Side-chain recognition between a minibinder and a bacterial nicotinamidase

Target, bacterial nicotinamidase: MKALLLIDIQNDFIPGGSLAVPEGDLIIPVANQLQPHFDLVVATQDWHPPDHKSFASNHAGKINFEKIDLHGLEQVLWPDHCVQGSRGADFSDALNLNKVEAIFRKGTDREIDSYSGFFDNGHRKTTALADYLLGKQISQVYIMGLAGDFCVYYTAKDALQLEFQTFLVEDGIRSINPAEFEKAKADVLNRGGQVVQSHSLV

Starting minibinder, 82 residues: MPTFADLLDPDSPYSIPATLAQYEEFRKKYAPGWSDEVEALWIIWNISQLKFQIKNETDPEEREALEQRLELMEELLEELEQ

Modelled complex:
């Protein structure tokens, strides 16, 4: 059985948001078109407390996008985004949620960031997404959403490590830095994943 | 959140430079030792923020100031990618 994973299609990650992905809103029609063609549809949601240690604003003298050591992990410091309960953390109003059976919130622990939909960045805590997918008899995961070079990529890596047959839906992905997404796609292919276009799935 | 005045203030860490000379001064003051990766993230982020602000700005003087900054950010990104 095959699942569609909708990664972080939230107001802060599309134009007008605090951490906007260039052209990020253009994937939403793709997300809406694909949902009826899958056995299961789930979404991830960045859901940070306001004092999250990935925010530059929580570190005196730091500016956005600097890197720090955070409990032994290299951490990019982000603009404040997807703060719990804010409009920025809401899914885009354009996204159809009627077929989304479960929502997996991530990045809720103030001490560690969580790019992947499966685990935090240290692989210390799970979101239980893997257990949910296995309980639903899912063997194939199709991943789309925001951003291709971060949460999408890290979700695909974890899906492959967990032995799911893993597909990136390329035209359903937008990236902060397209050059970094090219590297991410190459790594996913090398790990046994695949890259597909949405038109092949309808 | 930075205000519009903060974006235009060359002495603010939230400022967006309008000229190469301002960018070089910003880098020295707030961002010495940036990697190309960090610089790219910062530039791309500002391009996205500026494009949205320009689309919604109705004051011609403020729009022009934003457009000058966008032009510089796009030039910086092109040079960084070479």
């Amino acid at each position: 059985m095959k699942a569609l994973l909708l990664i972080d299609i939230q107001n802060d990650f599309i134009p007008g948001g605090s951490l906007a992905v260039p052209e990020g809103d253009l994937i939403i029609p793709v997300a809406n078109q694909l949902q009826p063609h899958f056995d299961l549809v789930v979404a991830t949601q960045d859901w940070h407390p306001p004092d999250h240690k990935s925010f530059a604003s929580n570190h005196a003298g730091k500016i956005n996008f600097e890197k720090i050591d955070l409990h032994g992990l290299e951490q990019v410091l982000w603009p404040d985004h997807c703060v719990q309960g804010s409009r920025g953390a809401d899914f885009s109003d354009a996204l159809n949620l009627n077929k989304v059976e479960a929502i997996f919130r991530k990045g809720t622990d103030r001490e560690i960031d969580s790019y992947s939909g499966f685990f935090d960045n240290g692989h210390r805590k799970t979101t239980a997404l893997a257990d949910y997918l296995l309980g639903k008899q899912i063997s194939q995961v199709y991943i789309m959403g925001l951003a291709g070079d971060f949460c999408v990529y890290y979700t695909a890596k974890d899906a492959l490590q967990l032995e799911f047959q893993t597909f990136l839906v390329e035209d359903g992905i937008r990236s902060i830095n397209p050059a970094e997404f090219e590297k991410a796609k190459a790594d996913v292919l090398n790990r046994g994943g695949q890259v597909v276009q949405s038109h092949s799935l309808v | 959140m930075p205000t519009f005045a903060d974006l235009l203030d060359p002495d603010s860490p939230y400022s967006i430079p309008a000229t190469l000379a301002q960018y070089e001064e910003f880098r020295k003051k707030y961002a010495p030792g940036w990697s190309d990766e960090v610089e790219a993230l910062w530039i791309i982020w500002n391009i996205s923020q500026l494009k949205f602000q320009i689309k919604n700005e109705t004051d011609p003087e403020e729009r022009e100031a934003l457009e000058q900054r966008l032009e510089l950010m796009e030039e910086l990104l092109e040079e960084l990618e070479q």

The site combined strand residues of the target, including Phe65 and Lys67, with loops carrying Gly16 to Pro22, Ile63, Pro79, Phe150, Ile176 and Asn177. The binder faced it mainly with helix 3, while Tyr30 in helix 2 and Trp34 in the following loop met the target's Ile63. All structures were computer models, and all effects on binding were predicted from them rather than measured. Each design was made from and compared with the reference, the best design up to that point.

1. L41N and F52D, both in helix 3, were together predicted to be damaging. Leu41 had lain against the target's Phe65, Phe150 and Ile176, whereas Asn41 kept only Phe65. Phe52 had covered the target's Gly16, which Asp52 merely grazed. Both mutations replaced nonpolar surface with polar groups that are costly to bury, and either could have caused the decline.

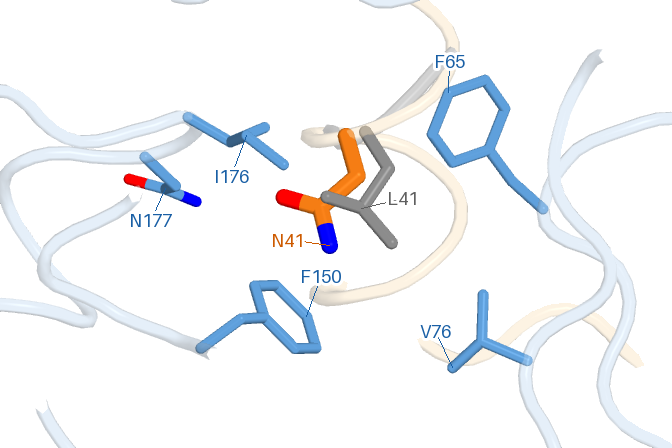
L41N near target Phe65, Phe150 and Ile176, with the old side chain gray, the new one orange and target residues blue. The close-ups each come from a single predicted structure, whose polar contacts are dashed; the text counts only contacts that most of the models share.

2. P13V, in a binder loop, left predicted binding about the same. Valine rested against the target's Ile63, which proline had only brushed, and the binder's Met1 gained contact with target Ser18. These additions apparently counted for little, and the reference was retained.

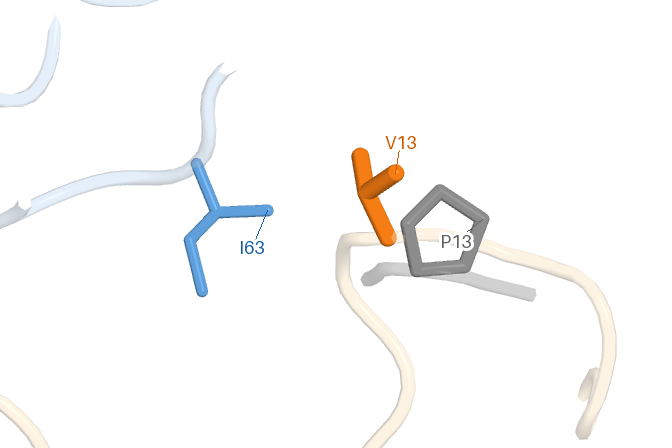
P13V beside target Ile63.

3. I44V with F52Y was expected to give a weaker binder. In helix 3, Ile44 had spanned the target's Pro22, Ile176 and Asn177; valine, one carbon smaller, lost Asn177. Tyr52 kept the contact with target Gly16 and added Pro15. Poorer filling at position 44 was a plausible cause, but a penalty from the tyrosine could not be excluded.

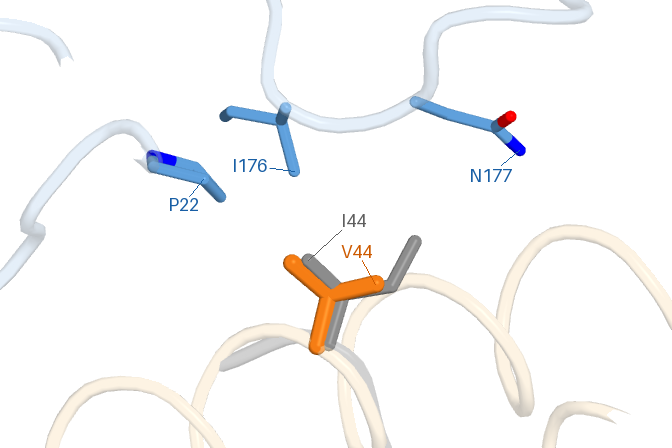
I44V with target Pro22, Ile176 and Asn177.

4. For L41K alone, the predicted effect was negative. Lysine still reached the target's Phe65 and Phe150, but both it and the binder's Ile44 lost contact with target Ile176. A charged amino group was probably a poor substitute for leucine's branched hydrocarbon tip in these nonpolar surroundings.

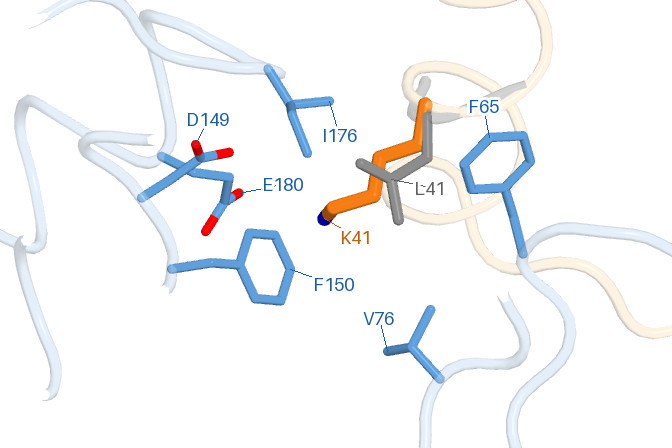
L41K among target Phe65, Phe150 and Ile176.

5. I44L was predicted to be tolerated, without a gain that would change the reference. Leucine touched the target's Asn177 but gave up Pro22 and Ile176. Those two contacts thus seemed dispensable when a nonpolar side chain of the same size occupied the position.

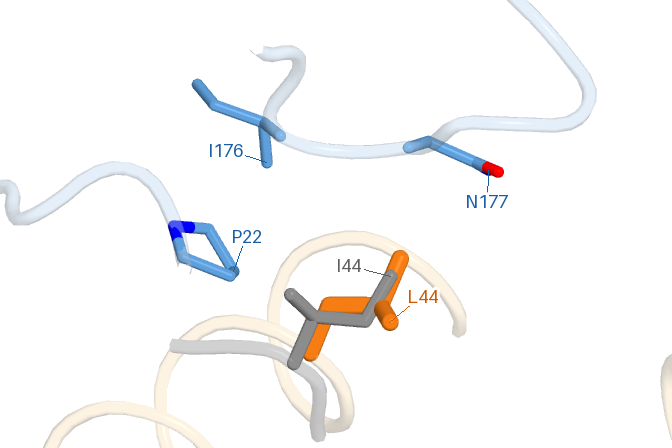
I44L near target Pro22, Ile176 and Asn177.

6. With I44Q, predicted binding was much weaker. Glutamine only skimmed the target's Ile176, Asn177 and Pro178, where isoleucine had fitted closely against Pro22, Ile176 and Asn177. The flexible amide appeared to surrender that packing without forming hydrogen bonds in return. The contact between binder Met1 and target Ser18 reappeared, evidently offering little compensation.

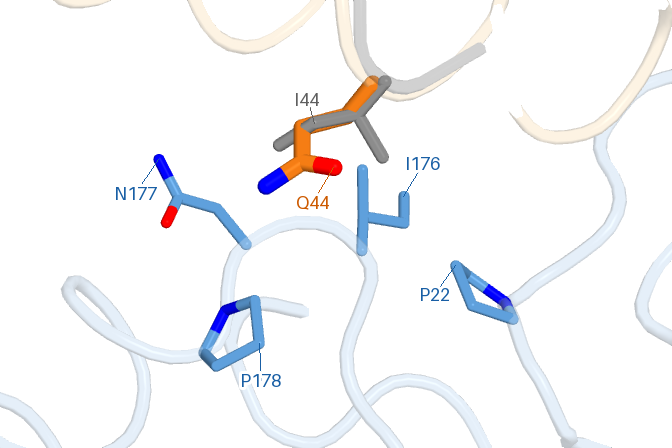
I44Q with target Pro22, Ile176, Asn177 and Pro178.

7. W42E, in helix 3, was predicted to be severely damaging. Glutamate still touched the target's Phe65, as tryptophan had, and binder Met1 again met target Ser18, so the contacts alone did not explain the loss. A likely reason was chemical: a broad indole can shelter a phenyl ring from water, whereas a carboxylate offers little nonpolar surface and prefers to stay hydrated.

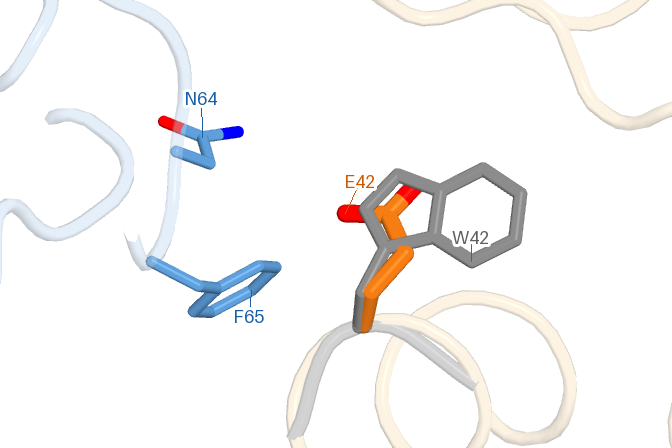
W42E beside target Asn64 and Phe65.

8. The I44R design was expected to be a weaker binder. Of isoleucine's three target partners, arginine retained only Asn177. The tolerated leucine had done the same, so the difference probably lay in arginine's length and charge, which found no salt-bridge partner on the target.

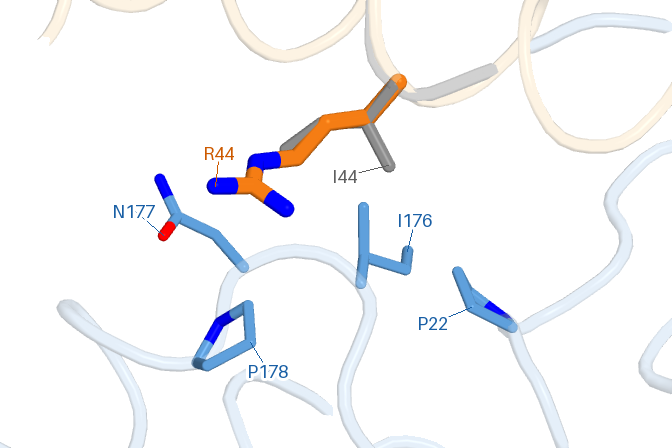
I44R near target Pro22, Ile176 and Asn177.

9. A31D had an essentially neutral predicted effect and was not kept. Neither alanine nor aspartate at this loop position made steady contact with the target, so the new charge could presumably remain in water. The binder's Val38 lost contact with target Lys67, at no evident cost.

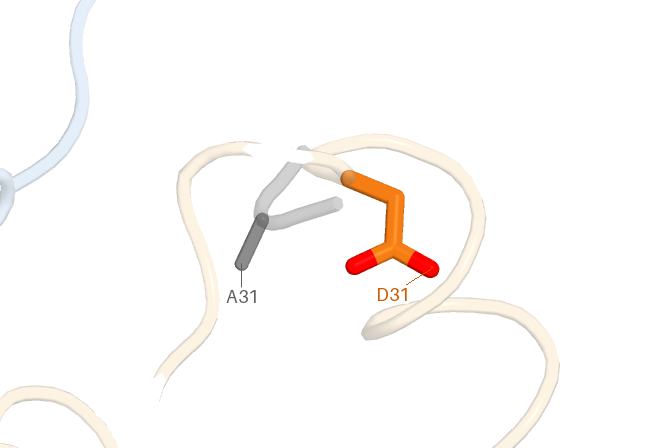
A31D, with the old binder laid onto the new pose and no target residue close enough to be drawn.

10. W34F and S48T were jointly predicted to be advantageous, and this design became the reference. In the loop before helix 3, the smaller Phe34 preserved tryptophan's contact with the target's Ile63. Within the helix, Thr48 settled against target Ala20, whereas serine had only grazed Ala20 and Pro22. Threonine's extra methyl group may have improved the fit, but the two mutations were not tested separately. Binder Met1 also met target Ser18, although that contact had accompanied neutral and damaging designs too.

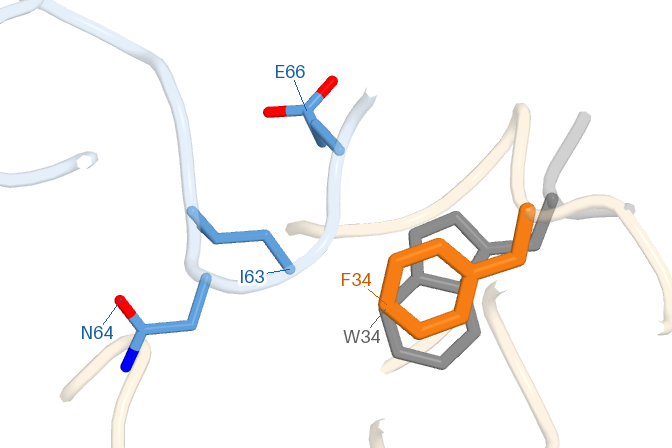
W34F with target Ile63, Asn64 and Glu66.

11. For L41W with W45M, the predicted effect was strongly negative. Trp41 kept the target's Phe65 and Phe150 and added Lys67 and Val76, but lost Ile176; binder Val38 also lost target Lys67. One helical turn along, Trp45 had hydrogen-bonded to the backbone of target Ser18 and lain against Leu19, Phe65 and Pro79. Methionine, lacking both the ring and its NH donor, kept only Phe65. The loss of that network, excess bulk at position 41, or both could have been responsible.

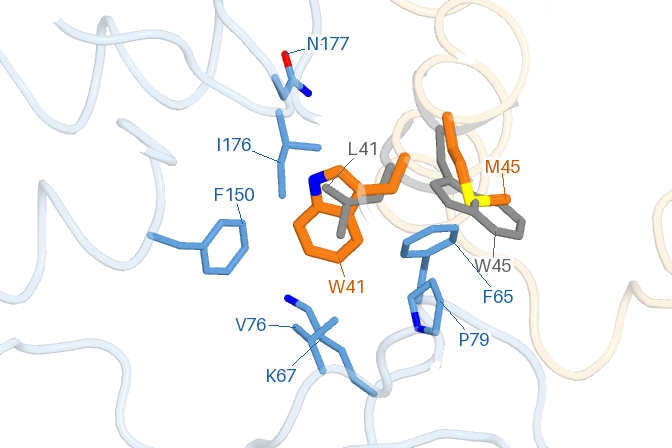
L41W and W45M among target Phe65, Lys67, Val76, Pro79, Phe150 and Ile176.

12. With V38S, in helix 3, predicted binding was stronger, and the mutation joined W34F and S48T in the reference. Valine had leaned against the target's Phe65 and Lys67. Serine stayed against Phe65 and formed a hydrogen bond to its backbone, suggesting that a small hydroxyl could satisfy a polar group on the strand as valine could not. Nearby, binder Phe34 gained contact with target Glu66, and binder Glu37 drew against target Lys67, although it also approached the like-charged Glu74.

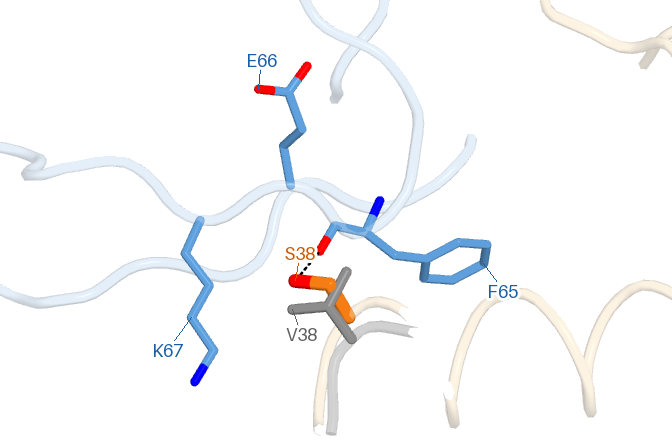
V38S beside target Phe65, Glu66 and Lys67.

13. A40L with W45Y, both in helix 3, was predicted to be tolerated, leaving the reference unchanged. Leu40, like alanine, scarcely reached the target's Asn177. Tyr45 reproduced tryptophan's hydrogen bond to the target's Ser18 backbone and its contacts with Leu19, Phe65 and Pro79, consistent with a role for an aromatic ring bearing a donor. Binder Leu41 lost target Ile176 and binder Ile44 lost target Pro22, with no net predicted penalty.

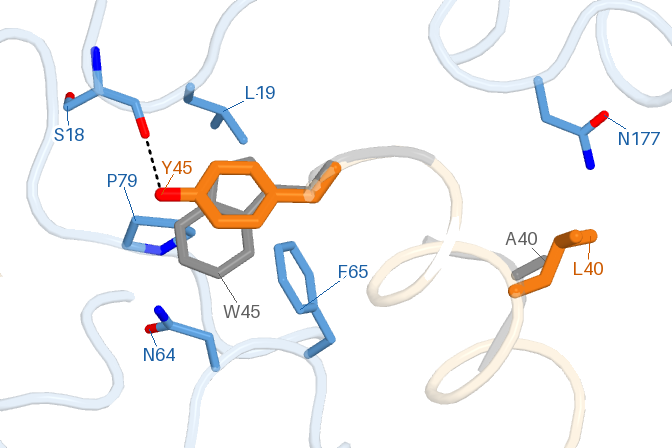
W45Y and A40L with target Ser18, Leu19, Phe65, Pro79 and Asn177.

14. I44H made little difference to predicted binding and was not carried forward. Histidine lost the target's Pro22 but stayed against Ile176 and Asn177, hydrogen-bonding to the Ile176 backbone and to Asn177. Unlike glutamine and arginine, this polar residue found partners, which may have repaid the cost of its burial.

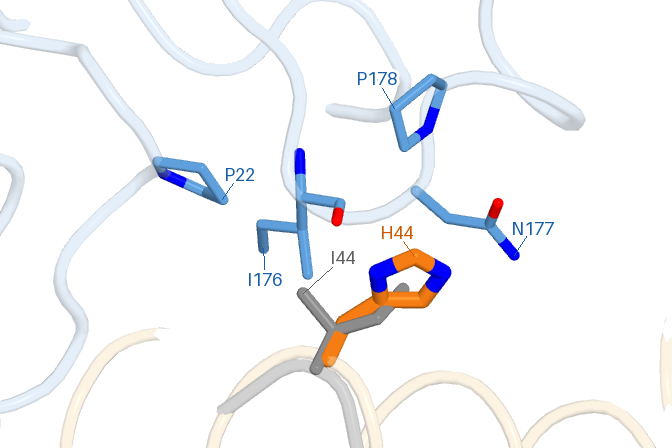
I44H near target Pro22, Ile176 and Asn177.

15. The predicted effect of S35D was neutral, and the reference stood. Serine at this loop position had just brushed the target's Lys67; aspartate lay against it and formed a salt bridge. Contact with target Phe65 was gained by binder Phe34, while Ser38 lost its packing there. The ion pair may have added little because Glu37 of the binder already engaged the same lysine.

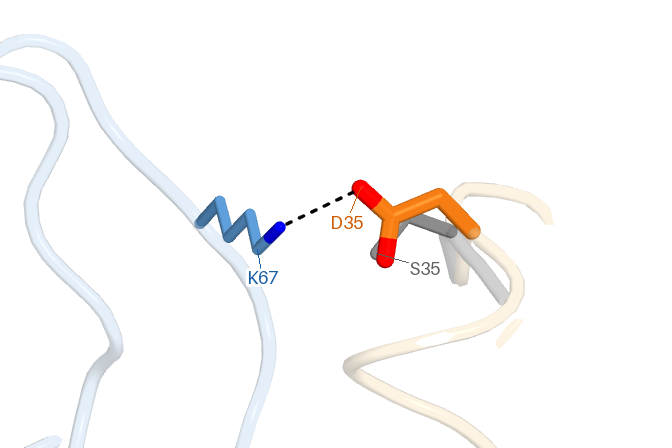
S35D beside target Lys67.

The best design overall was design 12, carrying W34F, V38S and S48T. It was expected to be a much stronger binder than the starting protein, and its interface was modelled with confidence.

Final minibinder: MPTFADLLDPDSPYSIPATLAQYEEFRKKYAPGFSDESEALWIIWNITQLKFQIKNETDPEEREALEQRLELMEELLEELEQ

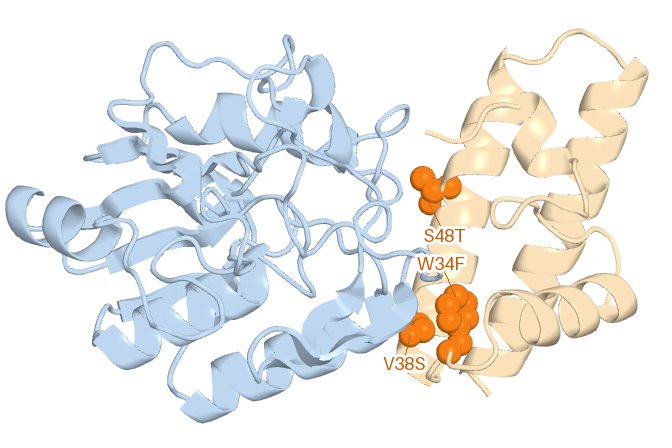
The final complex, with the target pale blue, the binder pale orange and side chains that differ from the start as orange spheres.

The predictions favored a largely nonpolar face on helix 3, gathered around the target's Phe65, with precisely placed hydrogen bonds. On the binder, they favored leucine at 41, tryptophan at 42, a hydrogen-bonding aromatic at 45 to reach the target's Ser18 backbone, and serine at 38 to bond to its Phe65 backbone. Position 44 accepted isoleucine, leucine or a hydrogen-bonded histidine. Phe34 against target Ile63 and Thr48 against target Ala20 were favored as a pair, while Phe52 was changed only alongside other mutations. The predictions argued against lysine at 41, glutamate at 42, and glutamine or arginine at 44, and offered no reward for extra peripheral contacts or a second salt bridge to the target's Lys67.